Designing a minibinder against a ToxN/AbiQ family toxin

A lone tryptophan sits on a strand in this binding site, offering a broad aromatic ring on a surface also dotted with arginines and histidines. It belongs to the target, a ToxN/AbiQ family toxin from a Lachnospiraceae type III toxin-antitoxin system.

Target sequence: MKHELKLYWIDMKYIRNLHAKDDRIYNSSPQLAKHTRPYIGIIVTCNGQKYCIPLTSFKPKHENMSDRIDFSRIIINSKIIAALNFSRMIPVETSQLSRIDTKIRKHDTSEIAKRKQLYRQELQWCNENYDKIVNKANVLYNKYMSGEYFKRRHDCLNFAELEKICKHYNSQ

The binder is a helical protein of 84 residues that meets the toxin mainly through helices 2 and 5.

Starting binder sequence: NPPLDPFKEAKAMGSEFLAFLVLAELAEGGVSREETESLLKQAGFSEEKRKKLLKIFDKLKKAKKKAKSFNDFMILVDEIGESQ

Predicted starting complex, target first:
Amino acid sequence: MKHELKLYWIDMKYIRNLHAKDDRIYNSSPQLAKHTRPYIGIIVTCNGQKYCIPLTSFKPKHENMSDRIDFSRIIINSKIIAALNFSRMIPVETSQLSRIDTKIRKHDTSEIAKRKQLYRQELQWCNENYDKIVNKANVLYNKYMSGEYFKRRHDCLNFAELEKICKHYNSQ
Amino acid sequence: NPPLDPFKEAKAMGSEFLAFLVLAELAEGGVSREETESLLKQAGFSEEKRKKLLKIFDKLKKAKKKAKSFNDFMILVDEIGESQ
């Protein structure tokens, strides 16, 4: 079965509301690079709730990080190009999502085309690794929500609290 | 829930990420450089920090002018953010 994940930009006002409750949404763990990137990621479902898993750009420190319960490196042709940080995934609804058009068009500037190519490479890897991504997200989510101890539990956002905020934000 | 003052929040948390996103939101909304500096002053950012943030804001406003769509703007915002 082919999978066709999309990249989404998450509404900045919604991100600010979550950040007011947990400032780690923008902070990587000490081993990950700090970014000033908008919250961009892919969508999976955990227990019927949509989650956005953020993509981070490649940083030199990622070379020393092993694959973990909460983290996957994106490696193409033996080169690390990005990472997925499952511990920073956030609940979302469709109203907060803006799809990123990654199709390279004739009128694109070189700046736009270059970044779209990066997004296309990241998405290609995500689609080829779809089952692994979905499994890691759900394993992490289920362990966290059950109260099970695991080494990096403290790095996870409070998924239950954020889900309450997400629901409240989207109600009228 | 009404939003908190986002620049005060960014300063209190030491969050360069939040400050950048607020600047991008202001640039997208067409907020002037003068109004943006006033908001930074109200939040208590030092003159040195305001100069740095306003240079970033200028890049974001140029990106808004260059962008042919919201999609293009967000791609340029992502590139500007990574270059910081």

Every structure and binding effect here comes from computation, and none has been measured. Each mutant is built on the running best and compared with it. Mutations always refer to the binder.

1. Problem: What does Glu16Thr + Glu25Gln + Phe70Tyr do? In helix 2, Glu16 grazes target Thr36, while Glu25 touches target Met12 and Lys13 and forms a salt bridge with Arg16. Phe70 in helix 5 brushes target Trp9 and Ser98. Solution: The mutant is a far poorer predicted binder, with no reliable placement on the toxin. Losing the salt bridge may contribute, but that change is not isolated.

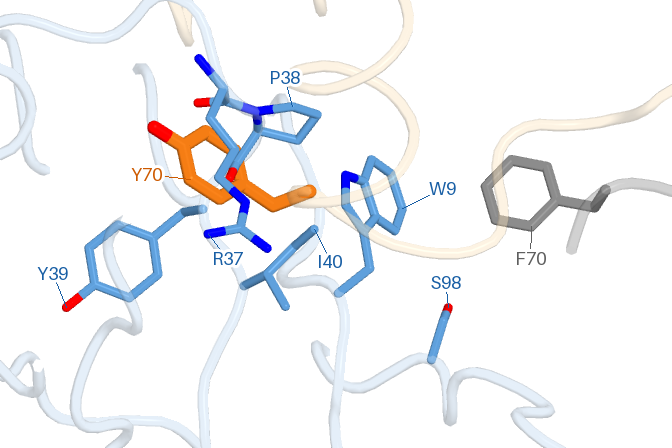
Phe70Tyr is overlaid on the starting pose near target Trp9 and Ser98, with the old side chain gray, the new one orange and target residues blue. Each close-up shows one of several predicted models, with close polar atoms joined by dashes; some don't hold up in repeat predictions, and the text doesn't count them.

2. Problem: How does Gly81Pro + Glu82Lys fare in helix 5? The Gly81 backbone hydrogen-bonds to target Thr36, and Glu82 pairs with target Arg37 and Arg115 and hydrogen-bonds to Ser57. Solution: It is predicted to weaken binding greatly, and its pose is uncertain. Proline could distort the helix, and lysine could repel the arginines.

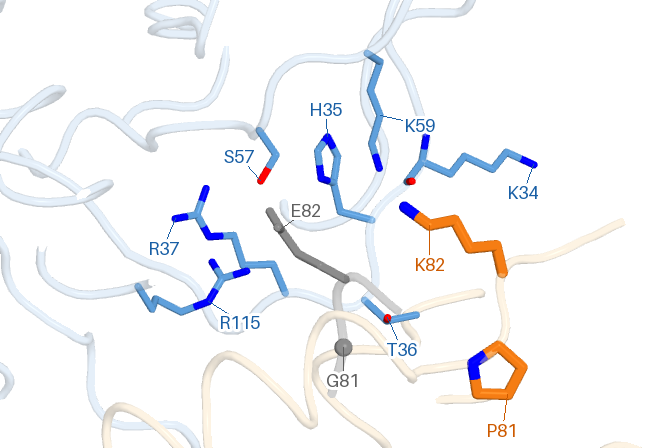
Gly81Pro + Glu82Lys is overlaid on the starting pose near target Thr36, Arg37 and Arg115.

3. Problem: What about Asn1Leu + Phe20Gln + Glu82Asp? Terminal Asn1 has no lasting partner, Phe20 in helix 2 rests on target Thr36, and Glu82 engages the same arginines. Solution: Predicted binding falls sharply, with no dependable pose. Aspartate keeps the charge but may lack the reach, or the lost ring may matter.

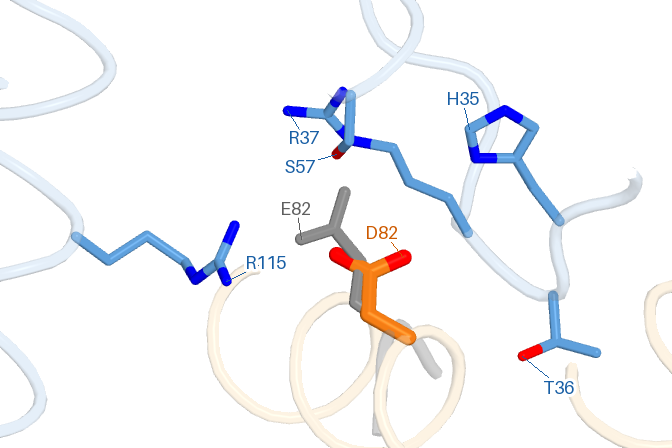
Glu82Asp is overlaid on the starting pose near target Arg37, Ser57 and Arg115.

4. Problem: What follows from Glu16Leu + Phe17Leu in helix 2? Glu16 skims target Thr36, and Phe17 lies against target Tyr26 and Thr36. Solution: The pair is predicted to impair binding severely. The complex is too uncertain to show which mutation is responsible.

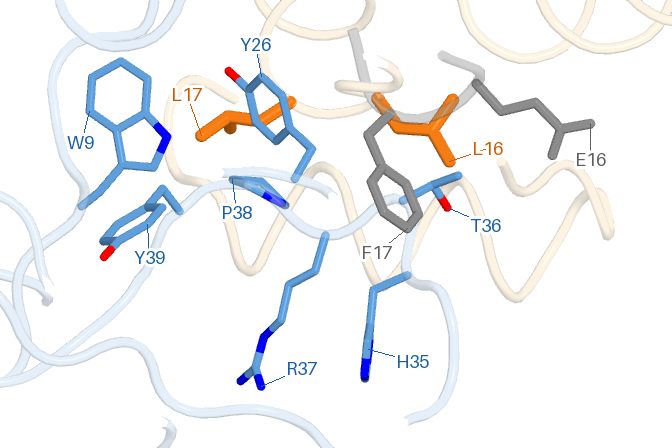
Glu16Leu + Phe17Leu is overlaid on the starting pose near target Tyr26 and Thr36.

5. Problem: What does Phe17Leu do alone, replacing the ring beside target Tyr26 and Thr36? Solution: It is a much poorer predicted binder, again without a trustworthy pose. Leucine is also hydrophobic, so the ring's size or flat shape probably matters.

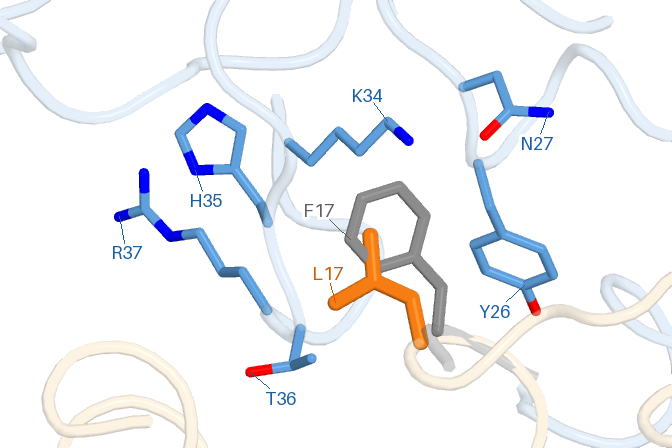
Phe17Leu is overlaid on the starting pose near target Tyr26, His35 and Thr36.

6. Problem: How does Glu9Asp + Phe20Tyr compare? Glu9 in helix 1 touches target Ala20, and Phe20 meets target Thr36. Solution: These conservative mutations are predicted to weaken binding greatly. No clear pose emerges to explain why, and the starting design remains the running best.

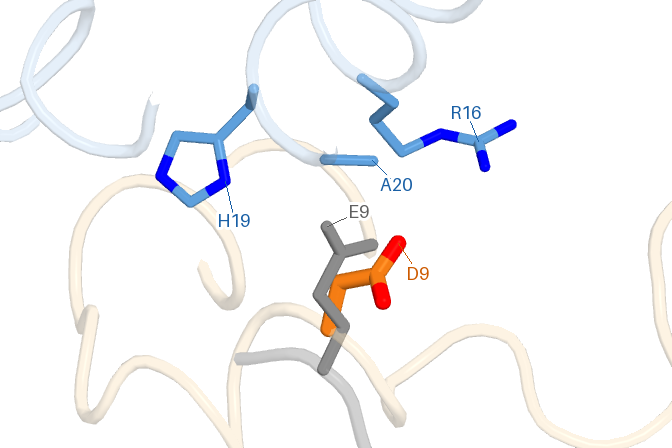
Glu9Asp is overlaid on the starting pose near target Arg16, His19 and Ala20.

7. Problem: What happens with Asp78Met in helix 5? Asp78 forms salt bridges with target Arg37 and Arg115, hydrogen-bonds to Tyr119, and touches Pro38 and Ile40. Solution: The mutation is predicted to improve binding and is carried forward. Met78 gives up the polar bonds but still lies against target Arg37, Pro38, Ile40 and Arg115, and also reaches Trp9. This partly greasy pocket may prefer a flexible nonpolar chain to a charge that must shed water.

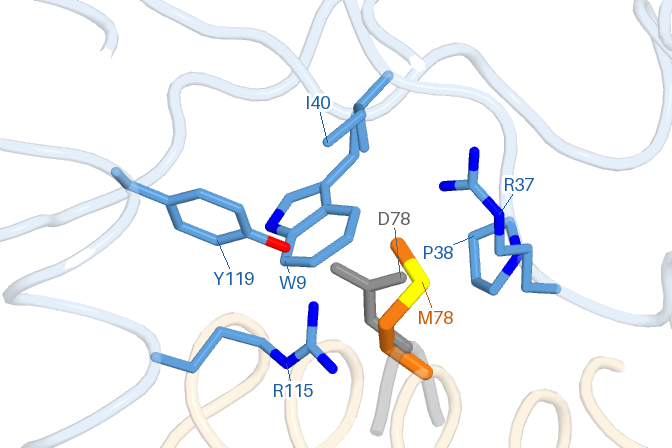
Asp78Met is shown with target Trp9, Arg37, Pro38, Ile40 and Arg115.

8. Problem: What is the effect of Pro2Gln + Leu18Glu + Glu79Gln? Pro2 in the opening loop has no steady partner, Leu18 in helix 2 touches target Arg16 and His19, and Glu79 in helix 5 pairs with target Arg115. Solution: The mutant is a poorer predicted binder. Glu18 forms a salt bridge with target Arg16 but leaves His19, while Gln79 trades its salt bridge for a hydrogen bond to target Glu111. The gains may not repay the losses, which include binder Phe17's contact with target Tyr26.

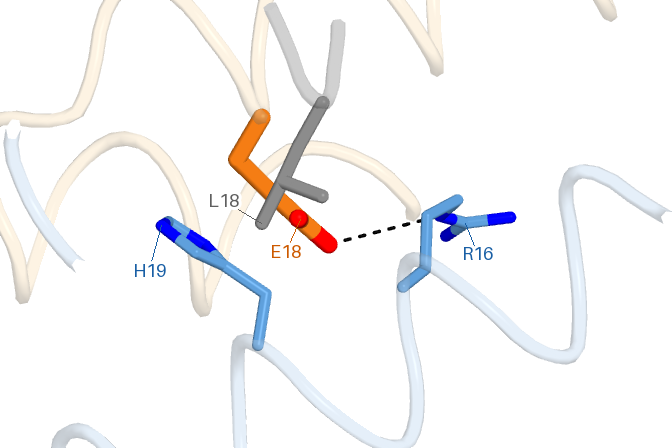
Leu18Glu is shown with target Arg16 and His19.

9. Problem: Where does Pro6Ala + Lys66Arg lead? Pro6 in helix 1 rests against target Arg16, and Lys66 in helix 4 has no stable contact in the running best. Solution: The pair is predicted to strengthen binding, and both mutations stay. Ala6 only grazes target Arg16, while Arg66 forms a salt bridge with target Glu111. That bridge is a plausible reason, though neither mutation is tested alone.

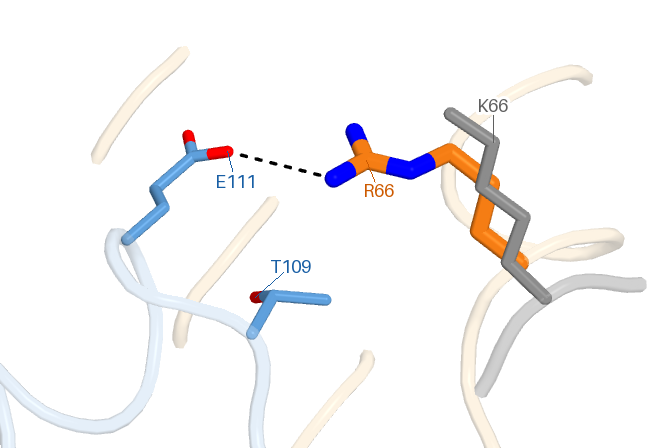
Lys66Arg is shown with target Thr109 and Glu111.

10. Problem: What does Leu21Ile + Phe70Tyr do? Leu21 in helix 2 contacts target Met12, Ile15 and Arg16, and Phe70 lightly touches target Trp9 and Ser98. Solution: Predicted binding is about the same, so the running best stands. Ile21 loses target Ile15 while Tyr70 settles against target Ser98, perhaps an even trade.

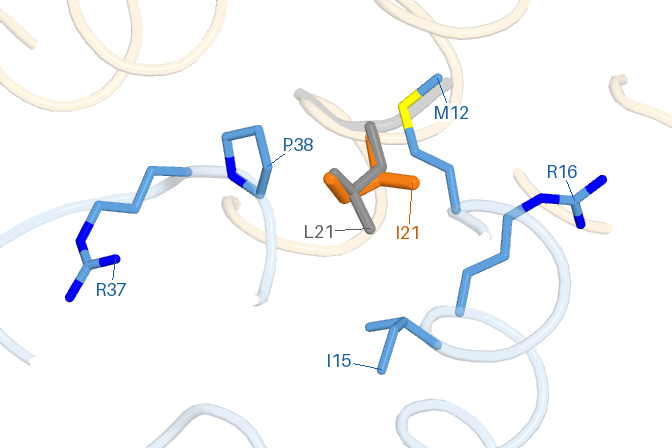
Leu21Ile is shown with target Met12, Ile15 and Arg16.

11. Problem: How does Leu18Glu + Met74Phe fare? Leu18 meets target Arg16 and His19, and Met74 in helix 5 sits against target Trp9, Met12 and Pro38. Solution: It is predicted to impair binding greatly. Glu18 retains only target Arg16, Phe74 exchanges target Met12 for Ile40 and Ile100, and binder Asn71 loses its hydrogen bond to target Trp9. The rigid ring may unsettle the pocket, though Glu18 also appears in an earlier losing mutant.

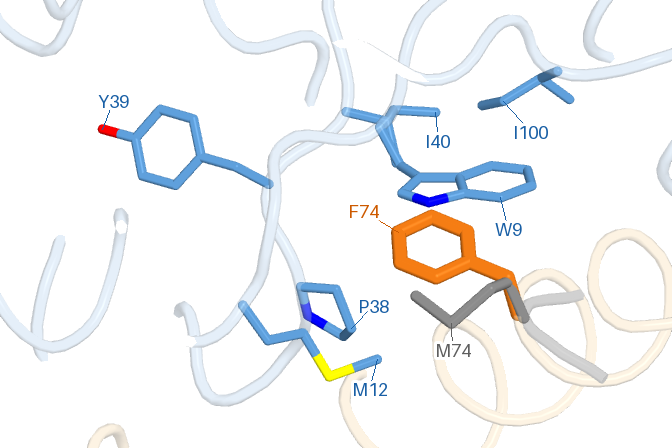
Met74Phe is shown with target Trp9, Met12, Pro38, Ile40 and Ile100.

12. Problem: What about Lys68Val, in the loop before helix 5, where lysine leans on target His107? Solution: This is a far poorer predicted binder. Val68 makes no lasting contact, and binder Ser15 loses its hydrogen bond to target His19. A short, branched side chain may miss the target or reshape the loop.

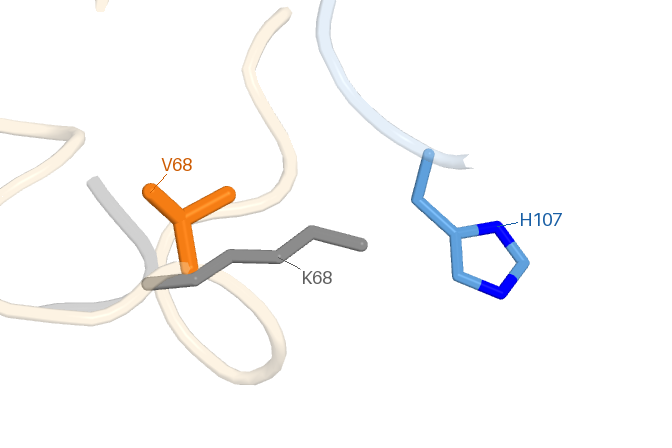
Lys68Val is shown with target His107.

13. Problem: What comes of Glu16Asp + Gly29Ala in helix 2? Glu16 brushes target Ala33, Lys34 and Thr36, and Gly29 has no regular partner. Solution: Predicted binding is essentially unchanged, and neither mutation is kept. Asp16 skims target Thr36 and Ala29 stays unengaged, suggesting that both are peripheral.

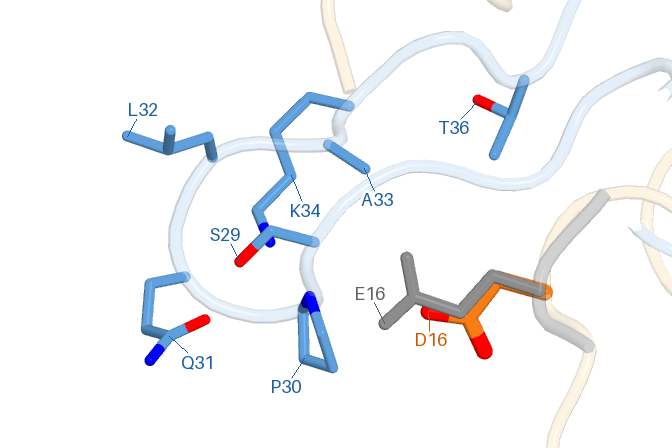
Glu16Asp is shown with target Ala33, Lys34 and Thr36.

14. Problem: How does Leu18Ser + Leu21Ile + Phe70Tyr compare? Leu18 touches target Arg16 and His19, Leu21 meets target Met12, Ile15 and Arg16, and Phe70 grazes target Trp9 and Ser98. Solution: It is a better predicted binder and becomes the running best. Ile21 and Tyr70 behave as in mutant 10, so Leu18Ser makes the difference in this background. Ser18 hardly reaches target Arg16 and His19, and its contacts do not explain the gain.

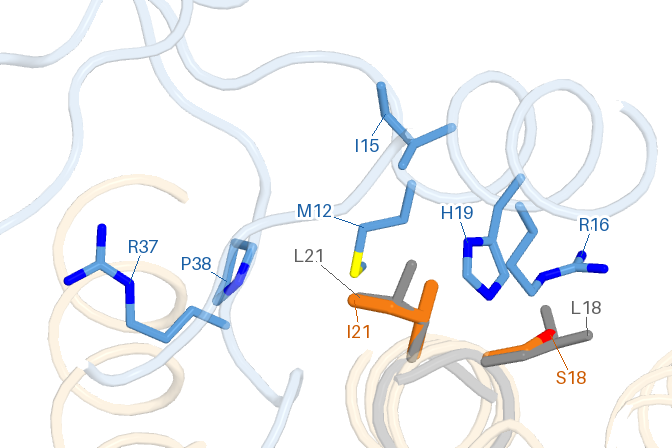
Leu18Ser + Leu21Ile is shown with target Met12, Ile15, Arg16 and His19.

15. Problem: What happens with Ala6Ile + Leu60Ile + Gly81Ala? Ala6 skims target Arg16, Leu60 in helix 4 has no steady target contact, and the Gly81 backbone hydrogen-bonds to target Thr36. Solution: The set is predicted to weaken binding sharply. Ile6 presses on target Arg16, and Ala81 meets target Arg37 and Pro38 but loses the hydrogen bond. Even a methyl group may crowd this spot, though the other mutations could contribute.

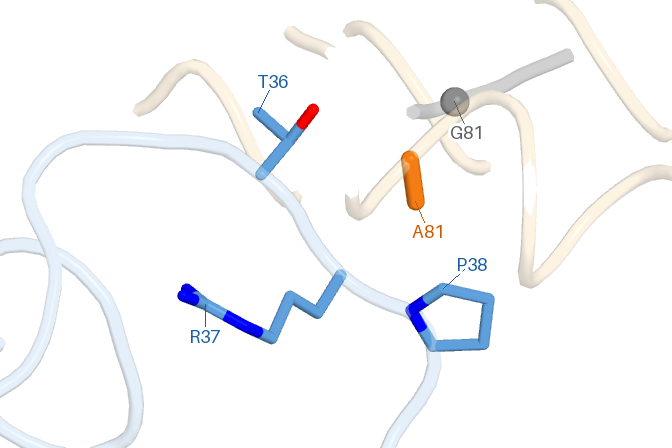
Gly81Ala is shown with target Thr36, Arg37 and Pro38.

16. Problem: What is the effect of Glu9Gln + Phe20Leu + Val77Ile? The old residues, in helices 1, 2 and 5, touch target Ala20, Thr36 and Pro38, respectively. Solution: Predicted binding is much weaker. Gln9 and Ile77 make only glancing contact, Leu20 has no steady partner, and binder Phe17 shifts away from target Ile15 and His19. Looser packing is a likely cause, with no single mutation isolated.

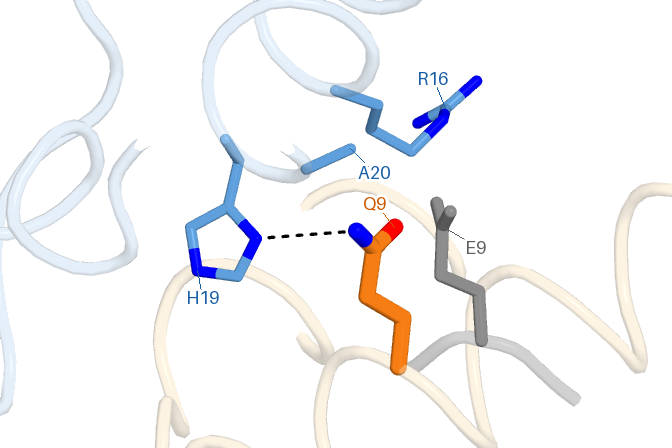
Glu9Gln is shown with target Arg16, His19 and Ala20.

17. Problem: What does Tyr70Ser do in helix 5, where the ring rests on target Ser98? Solution: It is predicted to impair binding severely. Ser70 makes no lasting contact, and neighbouring Asn71 loses its hydrogen bond to target Trp9. Since phenylalanine and tyrosine both serve here, an aromatic ring probably braces this region.

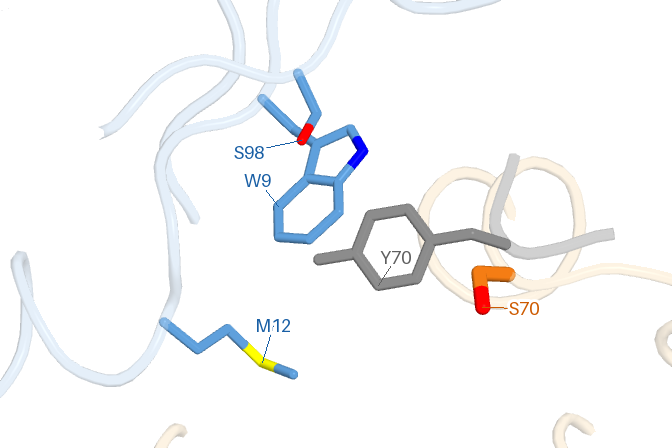
Tyr70Ser is shown with target Trp9, Met12 and Ser98.

18. Problem: How does Phe17Ser fare? Phe17 now lies among target Ile15, His19, Tyr26 and His35. Solution: The mutant is a far poorer predicted binder. Ser17 touches target Tyr26 and Thr36 but loses the other partners. Like leucine, serine probably cannot fill the space as the ring does.

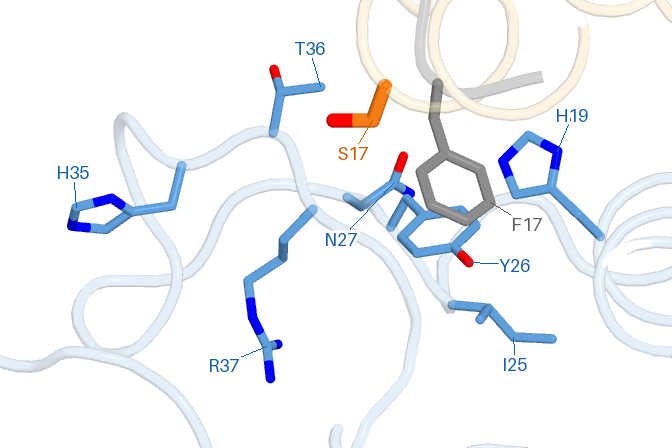
Phe17Ser is shown with target His19, Tyr26, His35 and Thr36.

The overall best is mutant 14, which carries Pro6Ala + Leu18Ser + Leu21Ile + Lys66Arg + Phe70Tyr + Asp78Met. It is a far better predicted binder than the start, with a confidently modelled interface.

Final binder sequence: NPPLDAFKEAKAMGSEFSAFIVLAELAEGGVSREETESLLKQAGFSEEKRKKLLKIFDKLKKAKKRAKSYNDFMILVMEIGESQ

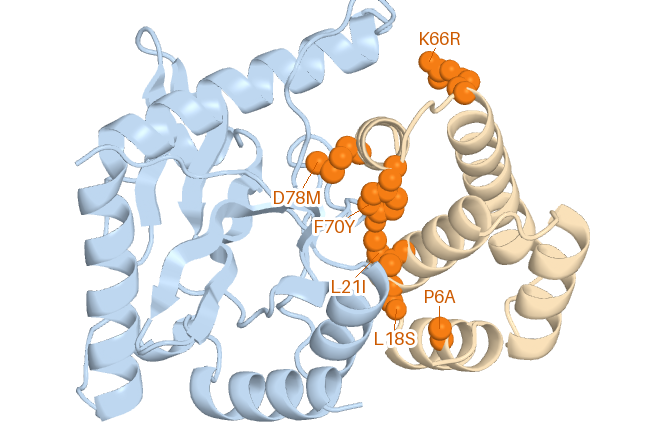
The final complex shows the target in pale blue and the binder in pale orange, with side chains that differ from the start as orange spheres.

What does this target want? In binder helix 5, the predictions favor nonpolar packing around target Trp9 and Pro38, with methionine preferred to aspartate at 78, Met74 retained and an aromatic ring at 70. In helix 2, they favor phenylalanine at 17 and, alongside Ile21 and Tyr70, serine at 18. Lysine is preferred to valine at loop position 68. The best design also pairs binder Arg66 with target Glu111, and binder Glu25, Glu79 and Glu82 with target arginines, although none of these pairings is tested alone.

The predictions argue most directly against removing the rings at binder positions 17 and 70 or placing valine at 68. With less certainty, because the mutations come in groups, they also disfavor glutamate at 18, phenylalanine at 74, and replacing Phe20, Gly81 or Glu82.